Mutations in a minibinder directed at an actinomycete phosphatidylethanolamine-binding protein

The site on this Actinomycetes phosphatidylethanolamine-binding protein poses a mixed chemical problem. Built largely from loops, it sets aromatic rings and prolines among acidic groups, basic groups and exposed backbone, so a binder must cover nonpolar surface while accommodating polar neighbours. All structures and binding effects described here come from computational prediction, not laboratory measurement.

Target sequence: MTGQPRGGIRMRSNDFDDHRTLPRWCGKDEGNRPPALEWDGVPEGTAELALICEDPDAPGGNFLHWLVSAIPPSTRGLGGGAELPPDAVEHRNDFGRRGWDGPRPPAGDQPHRYFFRLYAVSRPLRLTAESTSDDLRDALHGAELAHGDLVGLYQR

Starting binder, 64 residues: MSAEEKENLGYSDEELADVIRYYFSGLIKKGKNDELVEKVIEKFSHYEDKELYERIIRVMKKML

Backbone model:
């Protein structure tokens, strides 16, 4: 939480520090709840926010745990029991369910990194619940105004 | 029987599906079903148990 944020948005959590362990209750087999996320620095001109959580350390490649799009620009946090804004869209994750499914890295692996990223965009992304993380990345081209990230660790 | 085969005999079908998704999400997303089947069978190689093989195939059909 020091220095300038790399993408202009500062993300933080009351539940874990950047590059530190996520609470156990975030795990898919434990409580299966997303951690509390908060942010500031959303630029003027933002039409929409999108929030994603991916595990790039999964053997199958980037594993999508959570994608929420159509988040109003005035929103300053998600997770931790907060209600989702009414028009926000929860996407199908890589376990095949909509919304959050928590970490379940193979037992015995070194900790996996769970990247929480928030994107502020200049125009609506027009994604649906069946749009993928690749669809998000494609839609960001030419539209991204700022981003923020926060990394949690989880091991079984 | 390998240690992985013994472990997978203890999984529910849903747990086995989650394991397959975690290891092979890239192939699933790309729709490379023939390669996916080959890789899943390879990962669970040494199954001389027809029931385990048929269970894996059944689980994969539901996933795909």
């Amino acid at each position: 939480m020091t220095g300038q944020p790399r993408g202009g948005i500062r993300m933080r959590s009351n539940d874990f520090d950047d590059h530190r362990t996520l609470p156990r209750w975030c795990g898919k087999d434990e409580g299966n709840r997303p951690p509390a996320l908060e942010w500031d620095g959303v630029p003027e001109g933002t039409a929409e926010l999108a929030l994603i959580c991916e595990d790039p350390d999964a053997p199958g490649g980037n594993f999508l745990h959570w994608l929420v799009s159509a988040i109003p620009p005035s929103t300053r946090g998600l997770g931790g029991g907060a209600e989702l804004p009414p028009d926000a869209v929860e996407h199908r994750n890589d376990f095949g369910r909509r919304g959050w499914d928590g970490p379940r890295p193979p037992a015995g692996d070194q900790p996996h990194r769970y990247f929480f990223r928030l994107y502020a965009v200049s125009r609506p992304l027009r994604l649906t619940a069946e749009s993928t993380s690749d669809d998000l990345r494609d839609a960001l081209h030419g539209a991204e105004l700022a981003h923020g990230d926060l990394v949690g660790l989880y091991q079984r | 029987m390998s240690a992985e085969e013994k472990e997978n005999l203890g999984y529910s079908d849903e747990e086995l599906a989650d394991v397959i998704r975690y290891y092979f999400s890239g192939l699933i997303k790309k729709g490379k079903n023939d390669e996916l089947v080959e890789k899943v069978i390879e990962k669970f190689s040494h199954y001389e148990d027809k029931e385990l093989y048929e269970r894996i195939i059944r689980v994969m059909k539901k996933m795909l």

The binder meets the site chiefly through its second helix. Each candidate adds a mutation to the incumbent, the best design so far, and is compared with it. Mutations always refer to binder residues.

1. In silico, p.Lys29Asn should sharply lower affinity for the target. In the starting binder, Lys29 of helix 2 forms a salt bridge with target Asp94, rests against it and hydrogen-bonds to the backbone of target Asn62. Asparagine is shorter and neutral, and the candidate cannot be placed reliably, suggesting that charge or reach matters here.

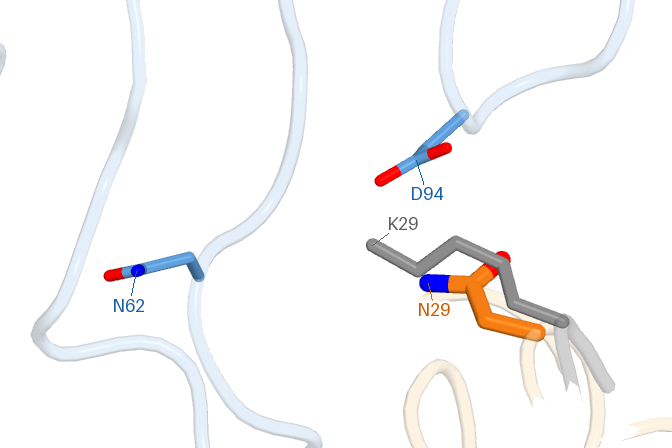
p.Lys29Asn overlaid on the incumbent's pose near Asn62 and Asp94, with the old side chain gray, the new one orange and target residues blue. In every panel, a dashed line is a polar contact in that particular model; the text follows the consensus of the predictions, so the two can differ.

2. Predicted binding strength for p.Asp18Asn seems far lower than for the incumbent. Asp18, in helix 2, pairs with target Lys28 and Arg97 and lies against Lys28 and Phe95. No dependable complex emerges. Because asparagine keeps nearly the same shape, the missing negative charge is the likely cause.

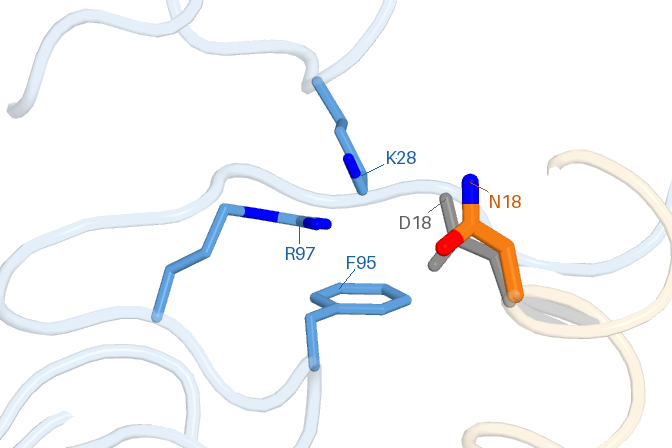
p.Asp18Asn overlaid on the incumbent's pose near target Lys28, Phe95 and Arg97.

3. With p.Arg21Tyr, modelled engagement with the target likely fades markedly. Arg21 of helix 2 leans on target Phe95. An aromatic ring could in principle do the same, but the candidate's position is unresolved; the broad, rigid side chain may fit poorly.

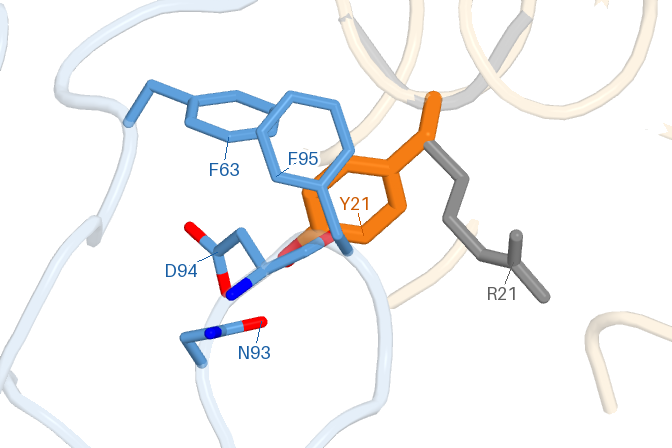
p.Arg21Tyr overlaid on the incumbent's pose near target Phe63, Asp94 and Phe95.

4. In this model, p.Lys29Thr appears to leave the binder much worse at binding. As with asparagine, no trustworthy arrangement is found. Threonine is polar but short and uncharged, so it cannot reproduce lysine's salt bridge to target Asp94.

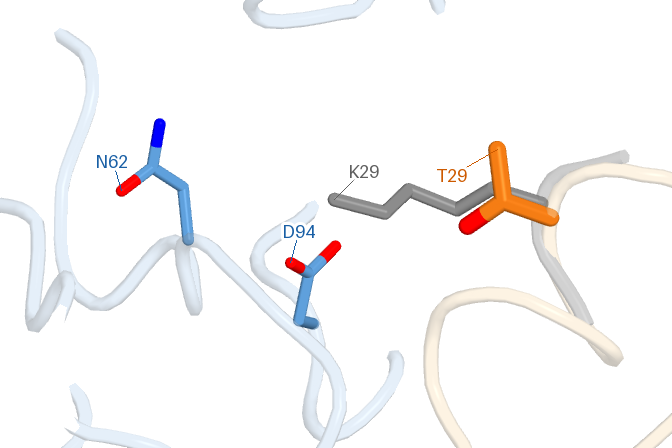
p.Lys29Thr overlaid on the incumbent's pose near target Asn62 and Asp94.

5. The p.Tyr22Ile candidate is predicted to bind far less strongly than the incumbent. Tyr22, in helix 2, nestles among target Ala58, Pro59, Phe63, Pro105, Pro106 and His112, and hydrogen-bonds to Asp55 and His112. The candidate has no reliable placement, plausibly because isoleucine lacks both the ring that fills this pocket and the hydroxyl that satisfies its polar groups.

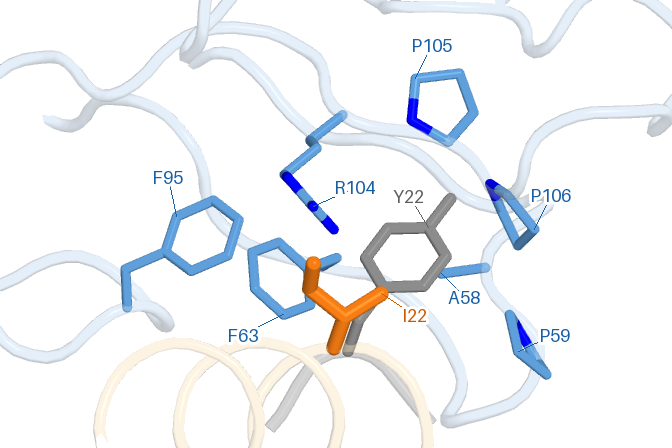
p.Tyr22Ile overlaid on the incumbent's pose among target Pro59, Phe63, Pro105 and Pro106.

6. In silico, p.Asp18Ala should greatly lower affinity. Alanine suits a helix but offers no charge to target Lys28 and Arg97, and little surface to Phe95. The complex is again uncertain, consistent with a need for the carboxylate.

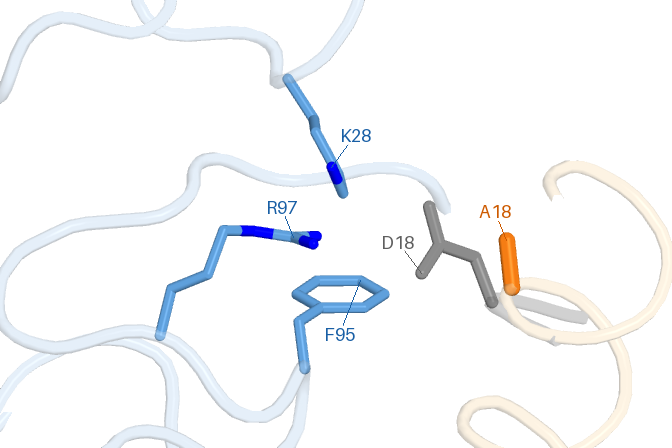
p.Asp18Ala overlaid on the incumbent's pose near target Lys28, Phe95 and Arg97.

7. Computed binding strength for p.His46Glu seems higher than for the incumbent. Neither residue at this loop position touches the target consistently. Elsewhere, binder Tyr22 gains contact with target Phe95, and binder Ser25 hydrogen-bonds to the backbone of target Gly60. The effect is presumably indirect, and the contacts do not reveal its origin. This candidate becomes the incumbent.

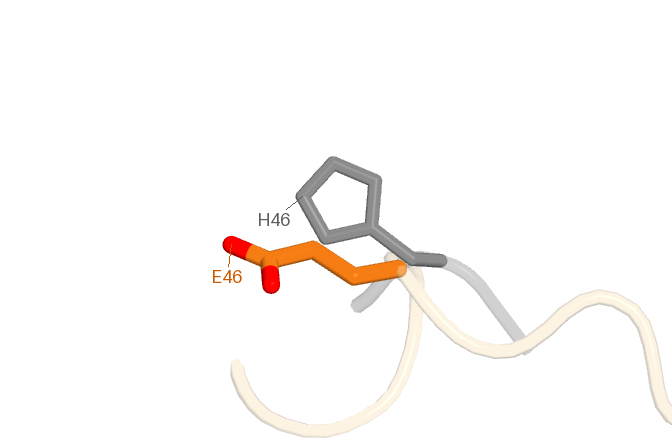
p.His46Glu, with the old binder overlaid on the new pose and no target residue near enough to draw.

8. With p.Tyr22Pro, predicted engagement likely falls steeply, and no credible bound arrangement remains. Proline cannot supply tyrosine's hydrogen bonds to target Asp55 and His112 or match its packing, which now includes Phe95. Lacking a backbone amide hydrogen, it may also distort helix 2.

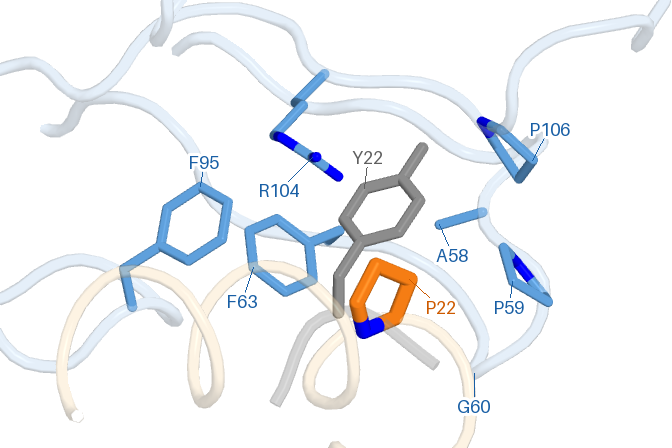
p.Tyr22Pro overlaid on the incumbent's pose among target Pro59, Phe63, Phe95 and Pro106.

9. In this model, p.Gly26Leu appears to make binding much worse. Gly26 of helix 2 shares a backbone-to-backbone hydrogen bond with target Gly60, which requires the chains to approach closely. The candidate cannot be positioned with confidence, perhaps because leucine's bulk obstructs that approach.

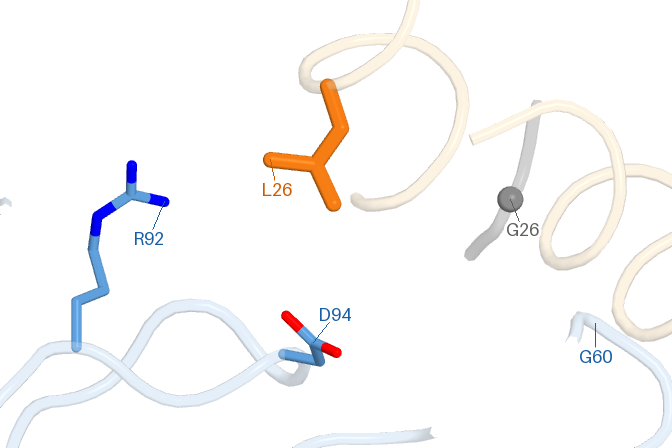
p.Gly26Leu overlaid on the incumbent's pose near target Gly60, Arg92 and Asp94.

10. Assessed computationally, p.Asp18Ile binds far less strongly than the incumbent. Isoleucine still touches target Lys28 and Phe95 and adds Arg104, but the salt bridges to Lys28 and Arg97 disappear. Binder Glu14 also loses its pairing with Arg97, and binder Ser25 and Gly26 lose their hydrogen bonds to Gly60. Nonpolar contact seems a poor substitute for charge here.

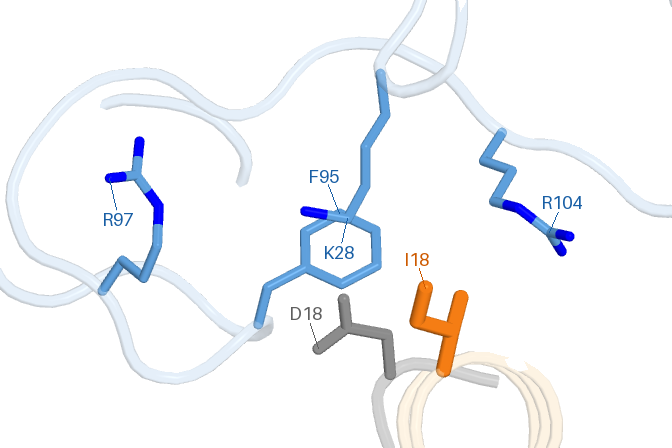
p.Asp18Ile beside target Lys28, Phe95, Arg97 and Arg104.

11. In silico, p.Gly26Ser should leave affinity about the same. Serine preserves the backbone hydrogen bond to target Gly60 and adds no contact. Taken with the leucine result, this suggests room for a small side chain only. The incumbent retains glycine.

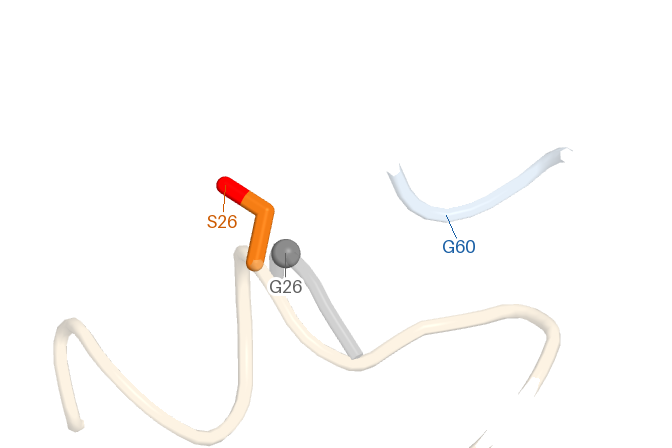
p.Gly26Ser beside target Gly60.

12. Predicted binding strength for p.Arg21Ile seems far higher than for the incumbent. Arginine touches only target Phe95, whereas isoleucine meets Phe63 as well. A compact, branched hydrocarbon probably suits these rings better than either charged arginine or bulky tyrosine. Binder Lys29 also settles against target Asp94, although binder Ser25 loses its bond to Gly60 and binder Glu15 approaches the similarly charged target Asp29. The mutation joins p.His46Glu in the incumbent.

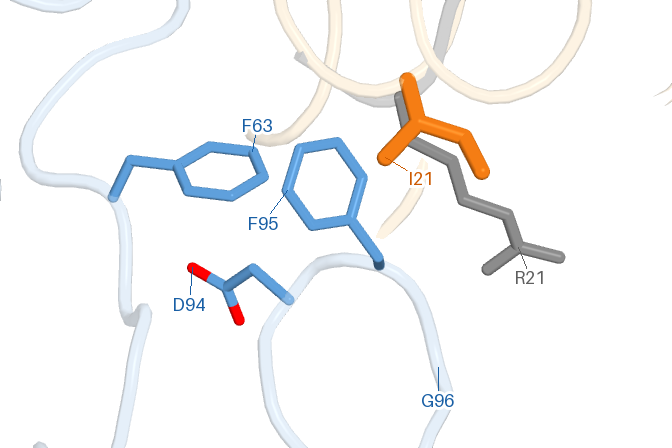
p.Arg21Ile beside target Phe63, Asp94, Phe95 and Gly96.

13. With p.Glu15Ser, modelled engagement likely weakens. Serine removes the apparent repulsion between this helix 2 position and target Asp29, but a backbone hydrogen bond to target Arg104 dwindles to a glancing contact. Binder Glu4 gains contacts with target Ala107 and Gly108, and binder Asn8 with Arg104. Meanwhile, binder Glu7, Tyr11 and Tyr22 lose contacts with target Arg156, Arg104 and Phe95, respectively. This rearrangement may cost more than the relief of repulsion returns.

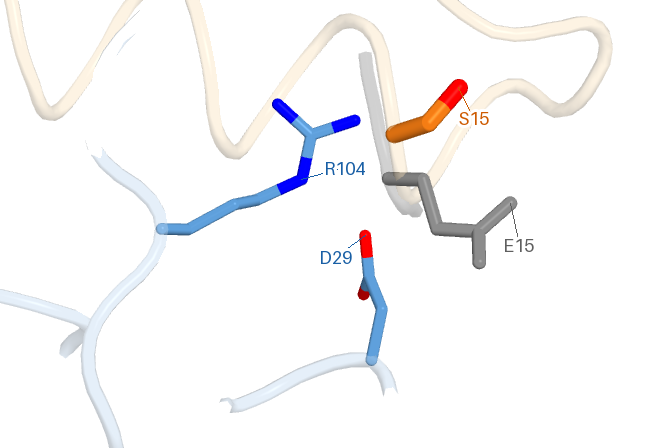
p.Glu15Ser beside target Asp29 and Arg104.

14. In this model, p.Lys29His appears to leave the binder much worse at binding. Histidine stays against target Asp94 and hydrogen-bonds to its side chain and backbone, but the salt bridge is gone. Since histidine is mostly neutral, this result, like those for asparagine and threonine, points to a need for positive charge.

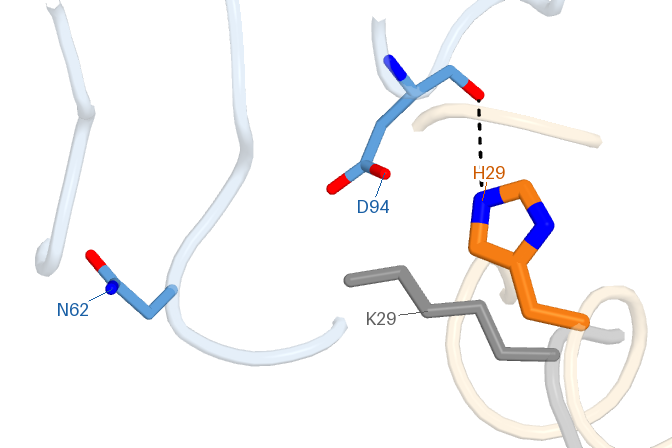
p.Lys29His beside target Asn62 and Asp94.

15. The p.Glu14Asn candidate is expected to bind less strongly than the incumbent. Glu14 of helix 2 forms a salt bridge with target Arg97, whereas the shorter, neutral asparagine keeps no lasting contact. The penalty is milder than at position 18, suggesting a supporting role for this charge.

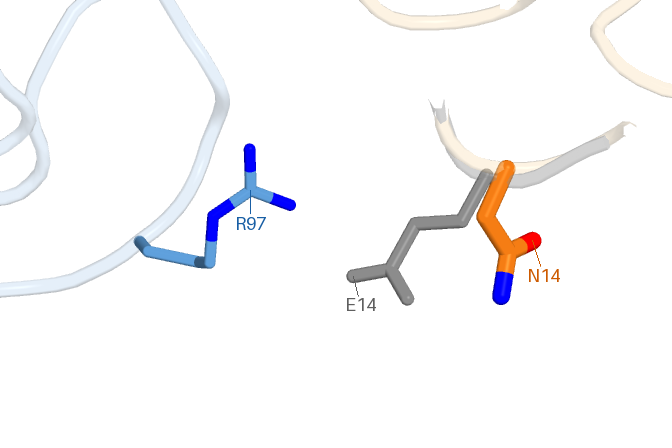
p.Glu14Asn beside target Arg97.

16. In silico, p.Ile21Ala should lower affinity substantially. Alanine still touches target Phe95 but no longer reaches Phe63. Binder Tyr22 gains contacts with target Gly60, Arg104 and Tyr114, binder Tyr11 leaves Arg104, and binder Glu15 separates from target Asp29. These shifts apparently fail to compensate, implying that isoleucine contributes by filling space against the aromatic rings.

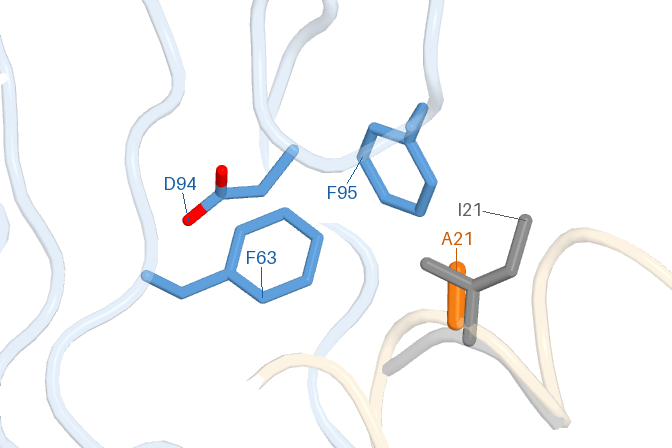
p.Ile21Ala beside target Phe63, Asp94 and Phe95.

17. Computed binding strength for p.Asn8Phe seems higher than for the incumbent. Neither side chain at this helix 1 position holds a stable target contact. Binder Ser25 and Lys29 regain hydrogen bonds to the backbones of target Gly60 and Asn62, respectively, while binder Tyr11 loses contact with Arg104. How the phenylalanine helps is unclear from the contacts. The mutation is retained.

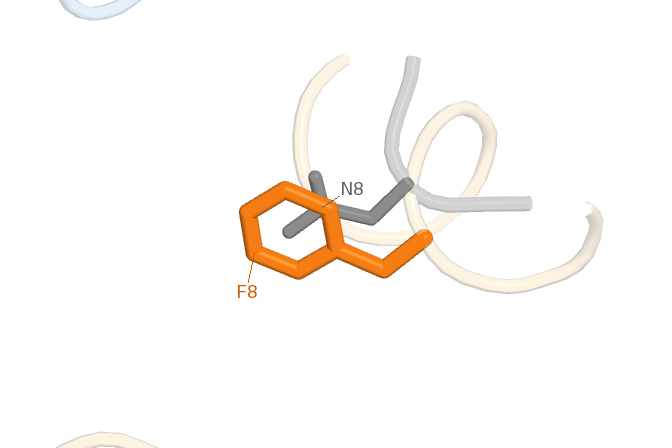
p.Asn8Phe, with no target residue near enough to draw.

The best design overall is p.Asn8Phe/p.Arg21Ile/p.His46Glu. It is predicted to bind far better than the starting binder, with a confidently modelled interface.

Final binder: MSAEEKEFLGYSDEELADVIIYYFSGLIKKGKNDELVEKVIEKFSEYEDKELYERIIRVMKKML

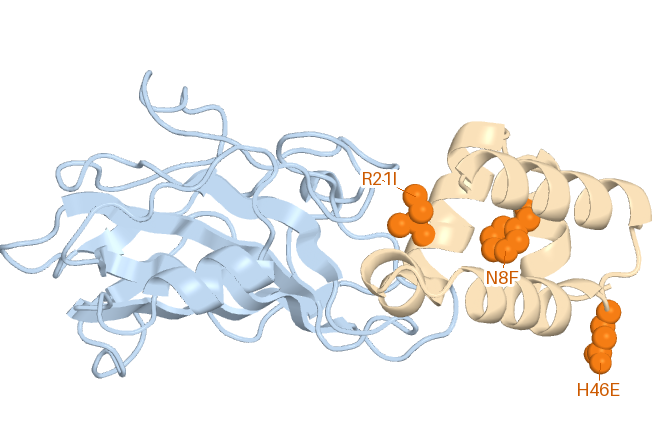
The final complex, with the target pale blue, the binder pale orange and side chains that differ from the start as orange spheres.

The predictions favor a helix that sets a nonpolar centre between complementary charges. Binder position 22 calls for tyrosine, which fills the target's proline- and phenylalanine-lined pocket and hydrogen-bonds to Asp55 and His112. Position 21 does best with a medium-sized hydrophobic side chain, isoleucine among those tried, against target Phe63 and Phe95. On one flank, binder Asp18, supported by Glu14, supplies negative charge to the target's Lys28 and Arg97 patch; on the other, binder Lys29 supplies positive charge to target Asp94. Position 26 should stay small, as glycine or serine, so that the helix can hydrogen-bond to target Gly60. Binder Phe8 and Glu46 are favored without lasting target contacts of their own.

The changes to avoid, on these predictions, are neutralizing positions 14, 18 or 29, removing the tyrosine at 22, adding bulk at 26, and placing alanine or tyrosine at 21. Glu15 is also better kept than exchanged for serine, despite the like charge nearby on the target.